# A helical minibinder against ribonuclease VapC

The starting design was a 64-residue minibinder that laid two helices against ribonuclease VapC from Bacteria candidate phyla.

Target sequence: MTRVVVDASVAVKWFVPEELSPEARMFLAAEYELLAPDLLWAELGNALWKKHRRRELDPRTARRLLRDFSRIRIEYHASERWTETALDLAIRHGVTVYDGLYLALATGSGCRLVTADRRLHEACRKGPLRHLVDWVREIP

Starting binder: MKKRPSRNMLNFFRVVVSHFVEENGGKASFEELDKFLNTEYGKAYKVIKKYFKSLDDIFDFLLR

Structure prediction before any mutation:
Amino acid sequence: MTRVVVDASVAVKWFVPEELSPEARMFLAAEYELLAPDLLWAELGNALWKKHRRRELDPRTARRLLRDFSRIRIEYHASERWTETALDLAIRHGVTVYDGLYLALATGSGCRLVTADRRLHEACRKGPLRHLVDWVREIP
Amino acid sequence: MKKRPSRNMLNFFRVVVSHFVEENGGKASFEELDKFLNTEYGKAYKVIKKYFKSLDDIFDFLLR
């Protein structure tokens, strides 16, 4: 059982067909235990809202998708627990505090963050966090 | 000894199958479901198919 932290960029792709959705769905397999800060729920809602604003999905579909995400078992961690570490990471590495929460959880849990957010991956790829963050296609 | 596919993968396919059936007027044959899942979700569907003996086994489980 491999523990991985997932972010909204990966989770959205499970139920919203986009580039890299097939790769993201492989993290639903039995060898993975999924972790996330509890902020993930708010970020999923925001991602769906943005798609609605771009006229990519209607309100009924957006609400349904949020219910669909609730069917996936994820070990949620309280964001408050990690916020100070997240702030330090955000300042040091030029990422948002929200990104920092996922990075802090991965560090504290001794596992990696899998992301489909190119900006986050590129921000971490060339520095001391490079071993902490995997691109969604670079799975075993 | 592992005899069951991932709970998350099964829950994913229950959701996807439920939506397909709803969009097709509340009915779909197991053959239509199999074709749909192979076409749209083939990589992930292959992962769970190996745990079942037949289409009846898969879709009796997923539609329950």

Target residues are always identified as such below, and all others belong to the binder. Helix 1 supplied most of the interface. Its Phe12 sat against target Phe15, Arg25 and Leu28, while Asn8 and Asn11 hydrogen-bonded to the target backbone, and Val15 and His19 met target Asp68. Helix 2 rested on target Arg25 and Met26.

Every structure and effect described here came from a computed prediction of the interface, not from measurement. Each trial mutated the incumbent, the best design up to that point, and was compared with it.

## Helix 1 and its surroundings

Trial 1, His19Asn/Tyr41Phe, was predicted to be deleterious. Asn19 kept the hydrogen bond to target Asp68 but no longer packed against it, and Phe41 lay on target Arg25 as the tyrosine had. Glu23 even gained a salt bridge to target Arg64, so the contacts offered no clear explanation.

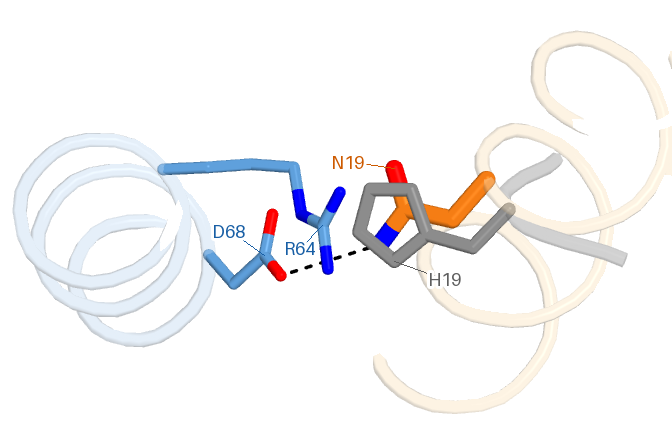
His19Asn is shown beside target Arg64 and Asp68, with the old side chain gray, the new one orange and target residues blue. Only one of the repeated predictions is pictured each time, with dashes for its possible hydrogen bonds; a bond that most other predictions lack is treated as absent in the text.

With Phe12Leu/Arg14Ser, trial 2 was expected to give a weaker binder. Leu12 reached the same target residues as the phenylalanine, and position 14 made no lasting contact in either form. A leucine may have covered this surface less fully than a broad aromatic ring.

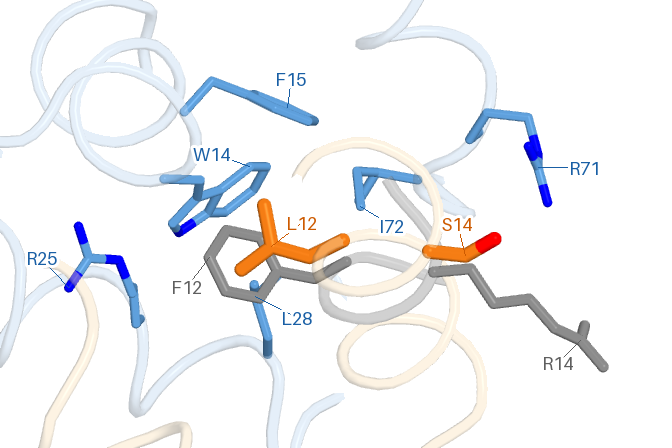
Phe12Leu/Arg14Ser is shown with target Phe15, Arg25, Leu28 and Arg71.

Lys2Glu/Asn8Ile, in trial 3, made binding far less likely, by the model. Lys2 had only grazed target Ala30, whereas Asn8 had nestled among target Leu28, Ile72 and Arg73 and bonded to that arginine's backbone. An isoleucine side chain cannot form such a hydrogen bond, which suggested a cause, but the mutant could not be placed reliably enough to inspect.

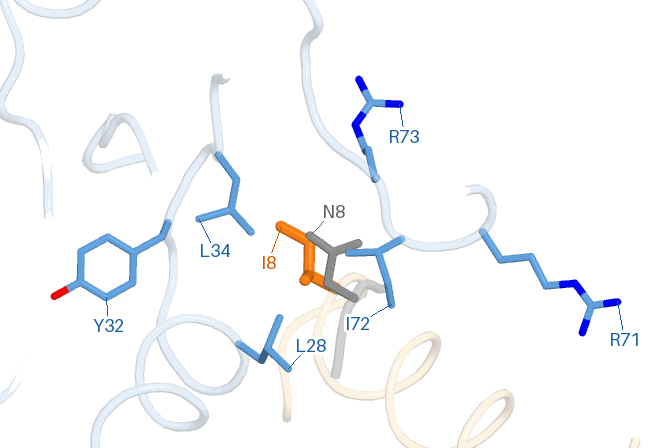
Asn8Ile is shown among target Leu28, Ile72 and Arg73.

## The surface around target Leu28

Trial 4 introduced Met9Leu/Ala44Val, and the design was predicted to bind more tightly. Met9 had lain against target Leu28 and Ala29. Leu9 gave up the alanine but stayed on target Leu28, and their backbones formed a hydrogen bond. On helix 2, Val44 packed against target Arg25 and Met26, which Ala44 had scarcely reached. Either a closer backbone fit or the added nonpolar bulk could have helped. Both mutations were carried forward in the new incumbent.

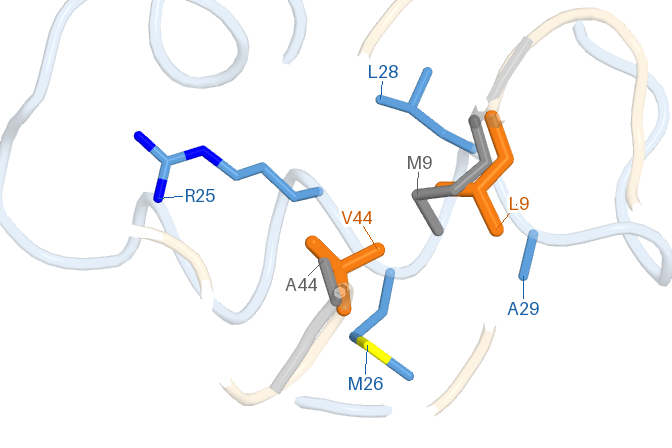
Met9Leu/Ala44Val is shown with target Arg25, Met26, Leu28 and Ala29.

For Phe12Ile/Glu40Arg, trial 5, the prediction was strongly deleterious. Ile12 retained the ring's partners and added target Trp14 and Ile72, while position 40 stayed at the fringe. However, Ser6 lost its packing on target Ala30, as did Asn11 on target Arg71. A branched side chain may have touched more neighbours while fitting them less well, and the new positive charge near target Arg25 may also have mattered.

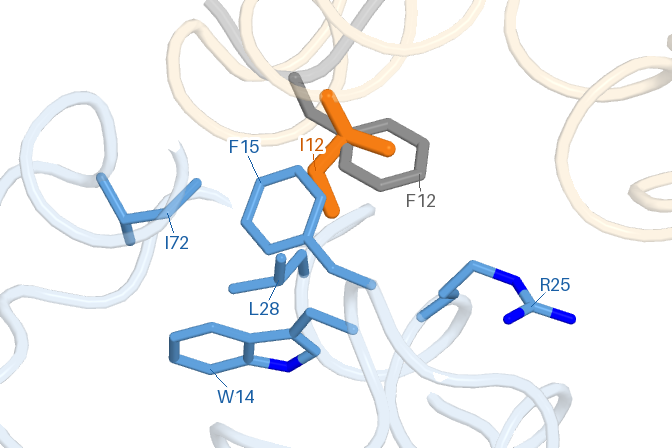
Phe12Ile is shown among target Trp14, Phe15, Arg25, Leu28 and Ile72.

Trial 6, Asn8Ala/Val15Ala, was expected to yield a much weaker binder. Ala8 kept only target Leu28, losing the backbone hydrogen bond and the packing on target Ile72 and Arg73. Ala15 still met target Asp68 but fell short of target Phe15 and Arg71. Both truncations probably left gaps along the binding face of helix 1.

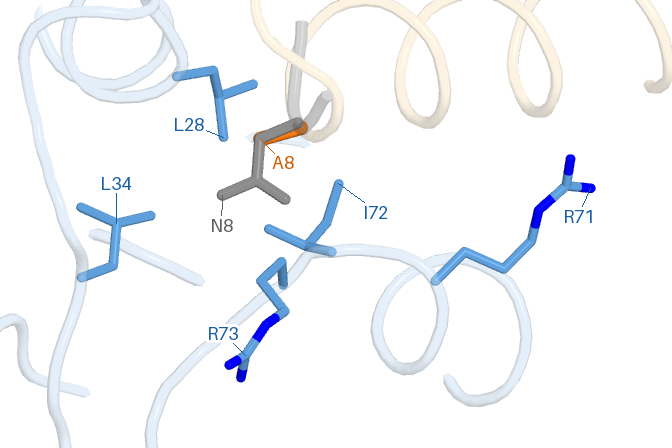
Asn8Ala is shown with target Leu28, Ile72 and Arg73.

In trial 7, Asn11Gln/Phe12Met was predicted to bind more weakly. Asn11 had bonded to the backbone of target Arg71, a residue that the longer glutamine merely brushed. Met12 preserved the phenylalanine's contacts. The amide's reach may have been mismatched, or a flexible chain may have been a poor substitute for the ring.

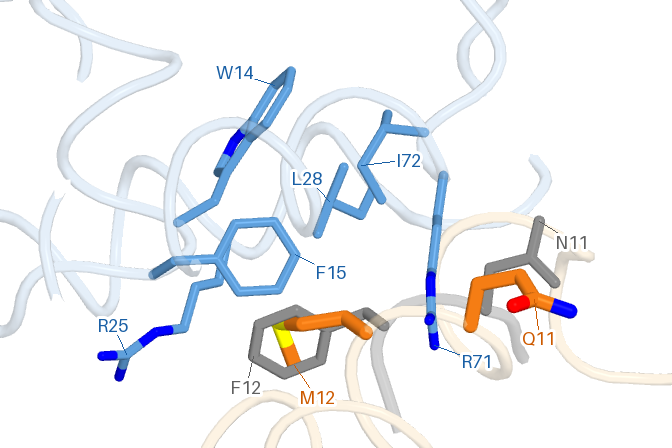
Asn11Gln/Phe12Met is shown with target Phe15, Arg25, Leu28 and Arg71.

The Arg7Tyr/Leu9Arg design of trial 8 was far less likely to bind, by the model. Tyr7 replaced a like-charge encounter with target Arg73 by packing against it. Arg9 lay on target Leu28 and Ala29 but lacked the leucine's backbone hydrogen bond, and helix 2 lost some packing on target Arg25 and Met26. A charged side chain plausibly suited the nonpolar patch at position 9 poorly.

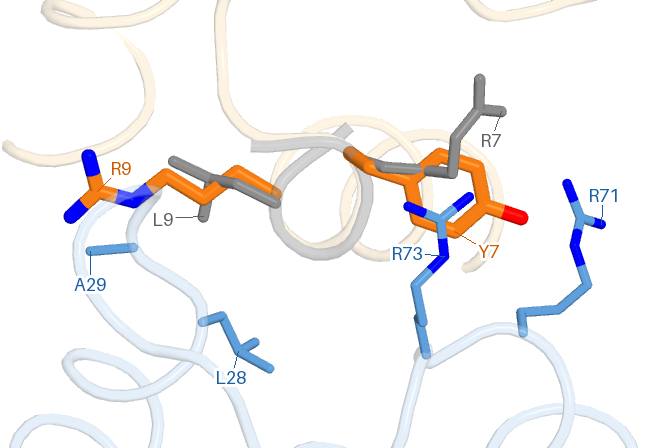
Arg7Tyr/Leu9Arg is shown with target Leu28, Ala29, Arg71 and Arg73.

Trial 9, Leu9Arg/Glu23Asp, was predicted to be highly deleterious. Asp23 formed a salt bridge with target Arg64, which Glu23 had hardly touched. Yet the backbone bond at position 9 disappeared again, and Lys43, Val44 and Val47 all came off target Met26. The repeated pattern pointed to Arg9, although it was never tested alone.

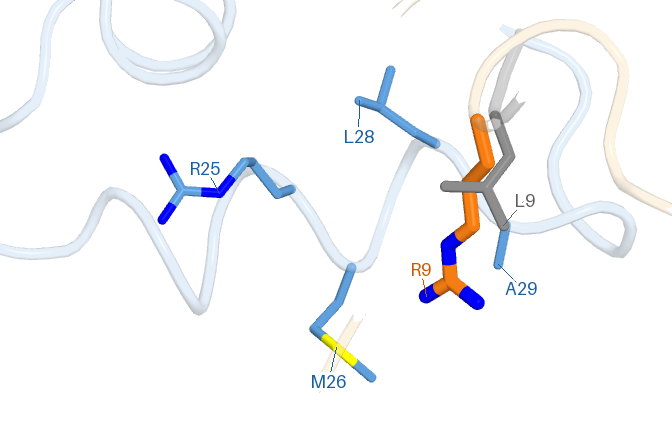
Leu9Arg is shown beside target Arg25, Met26, Leu28 and Ala29.

## The centre and its polar flanks

His19Asp/Lys43Glu was expected to weaken binding in trial 10. Position 19 left target Asp68 for a salt bridge with target Arg71, and position 43 moved from target Met26 to target Arg25. The whole binder shifted, costing Asn8 some packing and Asn11 its bond to the target backbone. Repulsion between Asp19 and target Asp68 may have driven the move.

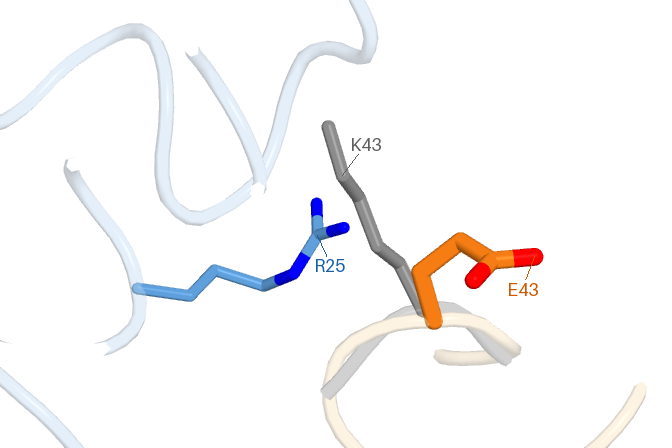
Lys43Glu is shown near target Arg25, with the old binder laid onto the new pose.

Trial 11 brought Ser6Ile/Val15Asn, with much weaker binding predicted. In the loop before helix 1, Ile6 still touched target Ala30 but lost the serine's hydrogen bond to the backbone of target Leu28. Asn15 hydrogen-bonded to target Asp68 and Arg71 but abandoned target Phe15. Polar groups must shed water to pair, so the new bonds may not have repaid the lost nonpolar contact.

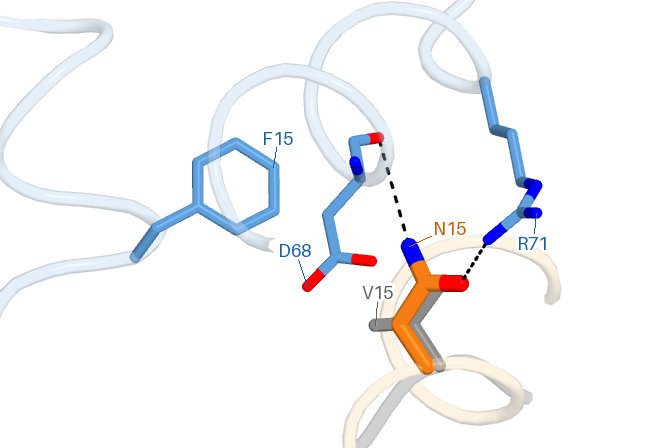
Val15Asn is shown with target Phe15, Asp68 and Arg71.

After Arg7Leu/Phe12Gly in trial 12, the model rated binding far less likely. No dependable arrangement of the complex emerged. Glycine removed the ring that had covered target Phe15, Arg25 and Leu28, and it also tends to destabilize helices, making it the likelier cause.

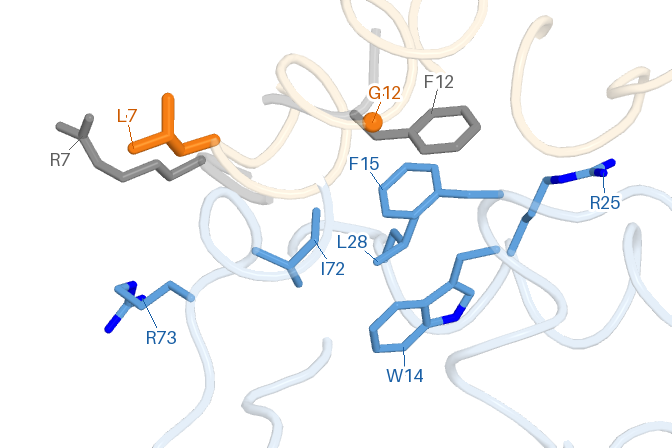
Arg7Leu/Phe12Gly is shown with target Phe15, Arg25, Leu28 and Arg73.

Trial 13, His19Asn/Lys43Asn, was predicted to be beneficial. Asn19 held the hydrogen bond to target Asp68 without the histidine's packing, and Glu23 formed a salt bridge with target Arg64. Whereas Lys43 had leaned on target Met26, Asn43 sat against target Pro22 and hydrogen-bonded to its backbone.

Because His19Asn had also appeared in the unfavorable trial 1, the new bond from Asn43 was an attractive explanation. The partner mutation and background both differed, however, so neither change could take sole credit. This design became the incumbent, with both mutations retained.

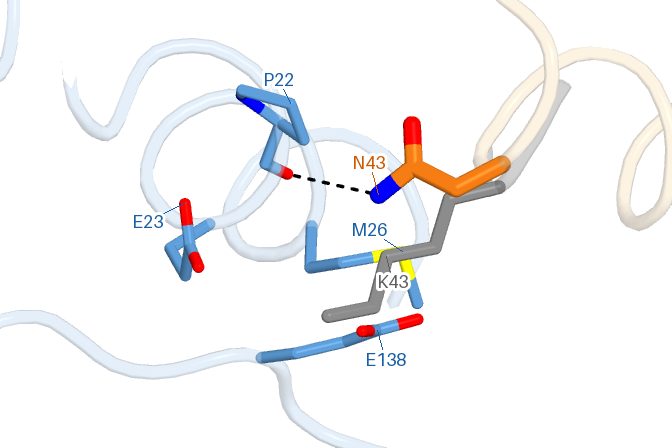
Lys43Asn is shown with target Pro22, Glu23, Met26 and Glu138.

From Asn19Asp/Lys35Glu, trial 14, a far weaker binder was expected. Position 35 had no consistent target contact before or after. Asp19 traded the hydrogen bond to target Asp68 for a salt bridge to target Arg71, and the binder slid, pulling Asn8 off target Leu28 and Ile72. The echo of trial 10 suggested that position 19 needed to donate a hydrogen bond to the target's carboxylate, as histidine and asparagine could.

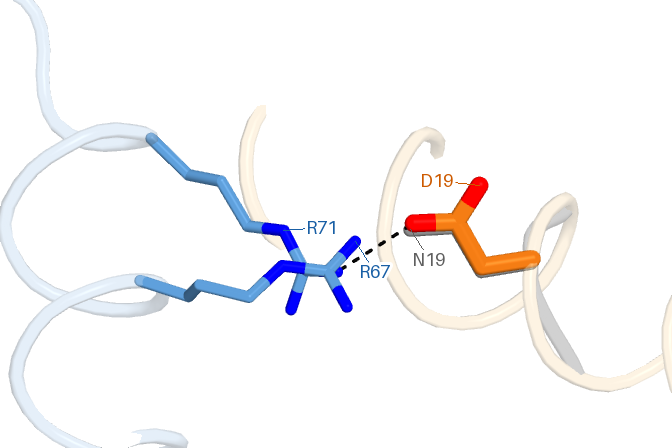
Asn19Asp is shown near target Arg67 and Arg71, with the old binder superimposed on the new pose.

In trial 15, Leu9Met/Asn43Asp was predicted to bind much more weakly. Met9 kept the backbone bond to target Leu28 and packed on both it and target Ala29. Asp43 stayed against target Pro22 and gained a salt bridge to target Arg25, but lost the hydrogen bond to the proline's backbone. That loss seemed the more probable cause, since a charged aspartate cannot donate to a carbonyl.

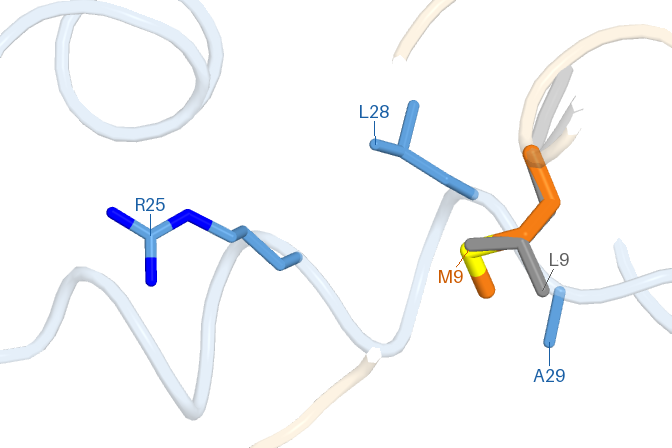
Leu9Met is shown beside target Arg25, Leu28 and Ala29.

## Along helix 1 and the preceding loop

Val15Tyr/Glu40Gln, trial 16, was predicted to be severely deleterious. Position 40 kept its backbone hydrogen bond to target Arg25. Tyr15 held only target Arg71, losing the valine's contacts with target Phe15 and Asp68, and neighbouring Asn11, Phe12 and Val16 lost contacts too. The ring was probably too bulky to let the helix settle.

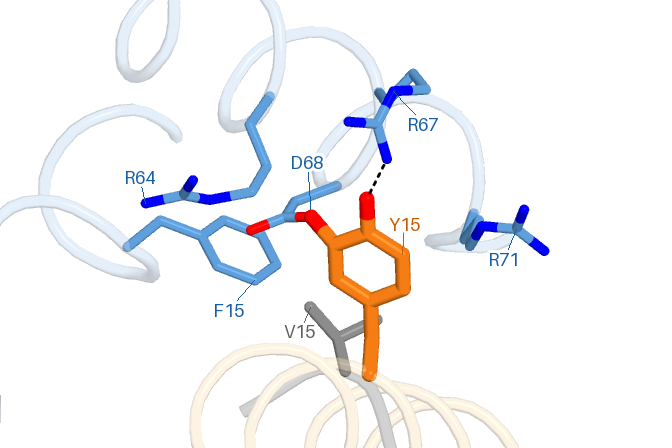
Val15Tyr is shown among target Phe15, Arg64, Asp68 and Arg71.

Trial 17, Ser6Met/Arg7Tyr, lowered the modelled likelihood of binding. Tyr7 packed against target Arg73 without the arginine's like charge. Met6, however, only skimmed target Ala30 and lacked the serine's bond to the backbone of target Leu28, while Asn11 lost its bond to target Arg71. As in trial 11, a small polar residue seemed to suit position 6 better.

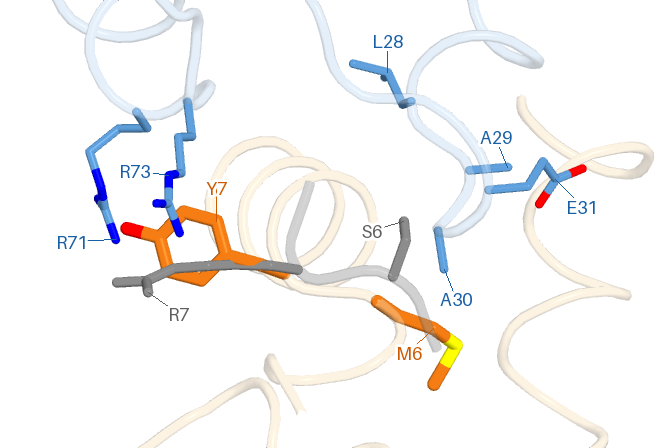
Ser6Met/Arg7Tyr is shown with target Leu28, Ala30 and Arg73.

Leu9Phe/Glu23Trp was predicted to be neutral in trial 18, and the incumbent stayed. Phe9 covered target Leu28 and Ala29 without the backbone hydrogen bond, and Trp23 gave up the salt bridge to target Arg64. Neither interaction therefore appeared indispensable, though new packing of Asn43 and Val47 on target Met26 may have compensated.

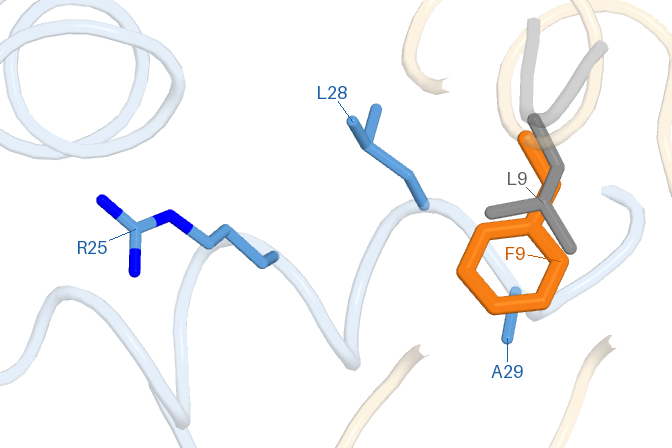
Leu9Phe is shown beside target Arg25, Leu28 and Ala29.

Trial 19 combined Asn11His/Val15Ala and was expected to give a weaker binder. His11 rested on target Arg71 instead of bonding to its backbone. Ala15 kept target Asp68 and Arg71 but, as in trial 6, missed target Phe15. Either loss could have accounted for the result.

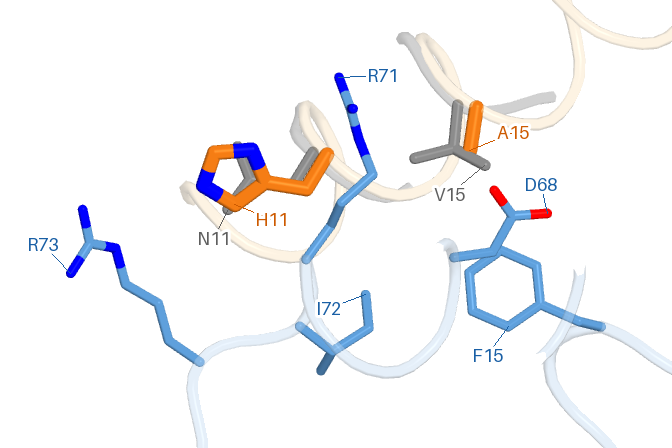
Asn11His/Val15Ala is shown with target Phe15, Asp68 and Arg71.

## The whole interface

The best design overall came from trial 13 and carried Met9Leu/His19Asn/Lys43Asn/Ala44Val. It was predicted to bind far more tightly than the start, with a confidently modelled interface.

Final binder: MKKRPSRNLLNFFRVVVSNFVEENGGKASFEELDKFLNTEYGNVYKVIKKYFKSLDDIFDFLLR

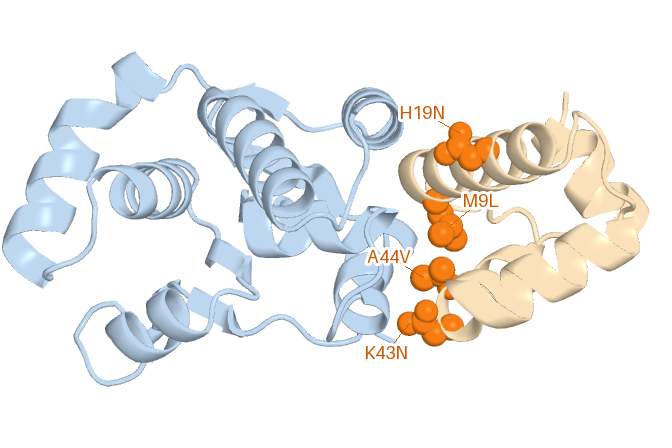
The final complex is shown with the target pale blue, the binder pale orange and the side chains that differ from the start as orange spheres.

Because mutations came in pairs, the preferences at individual positions remained inferences. At the centre, the predictions favored aromatic Phe12 against target Phe15, Arg25 and Leu28, with compact, nonpolar Val15 beside it. They also favored a hydrophobic residue at position 9, and valine at position 44 against target Arg25 and Met26.

Around this core, they favored short, neutral hydrogen-bonding side chains. Ser6, Asn8, Asn11 and Asn43 engaged the backbone of target Leu28, Arg73, Arg71 and Pro22, respectively, while Asn19 paired with target Asp68.

The predictions argued against replacing Phe12 with a nonaromatic residue, making position 15 smaller, bulkier or polar, placing arginine at position 9, and putting acids at positions 19 or 43. Although this surface was rich in arginine, they favored snug packing and well-placed hydrogen bonds over salt bridges gained at their expense.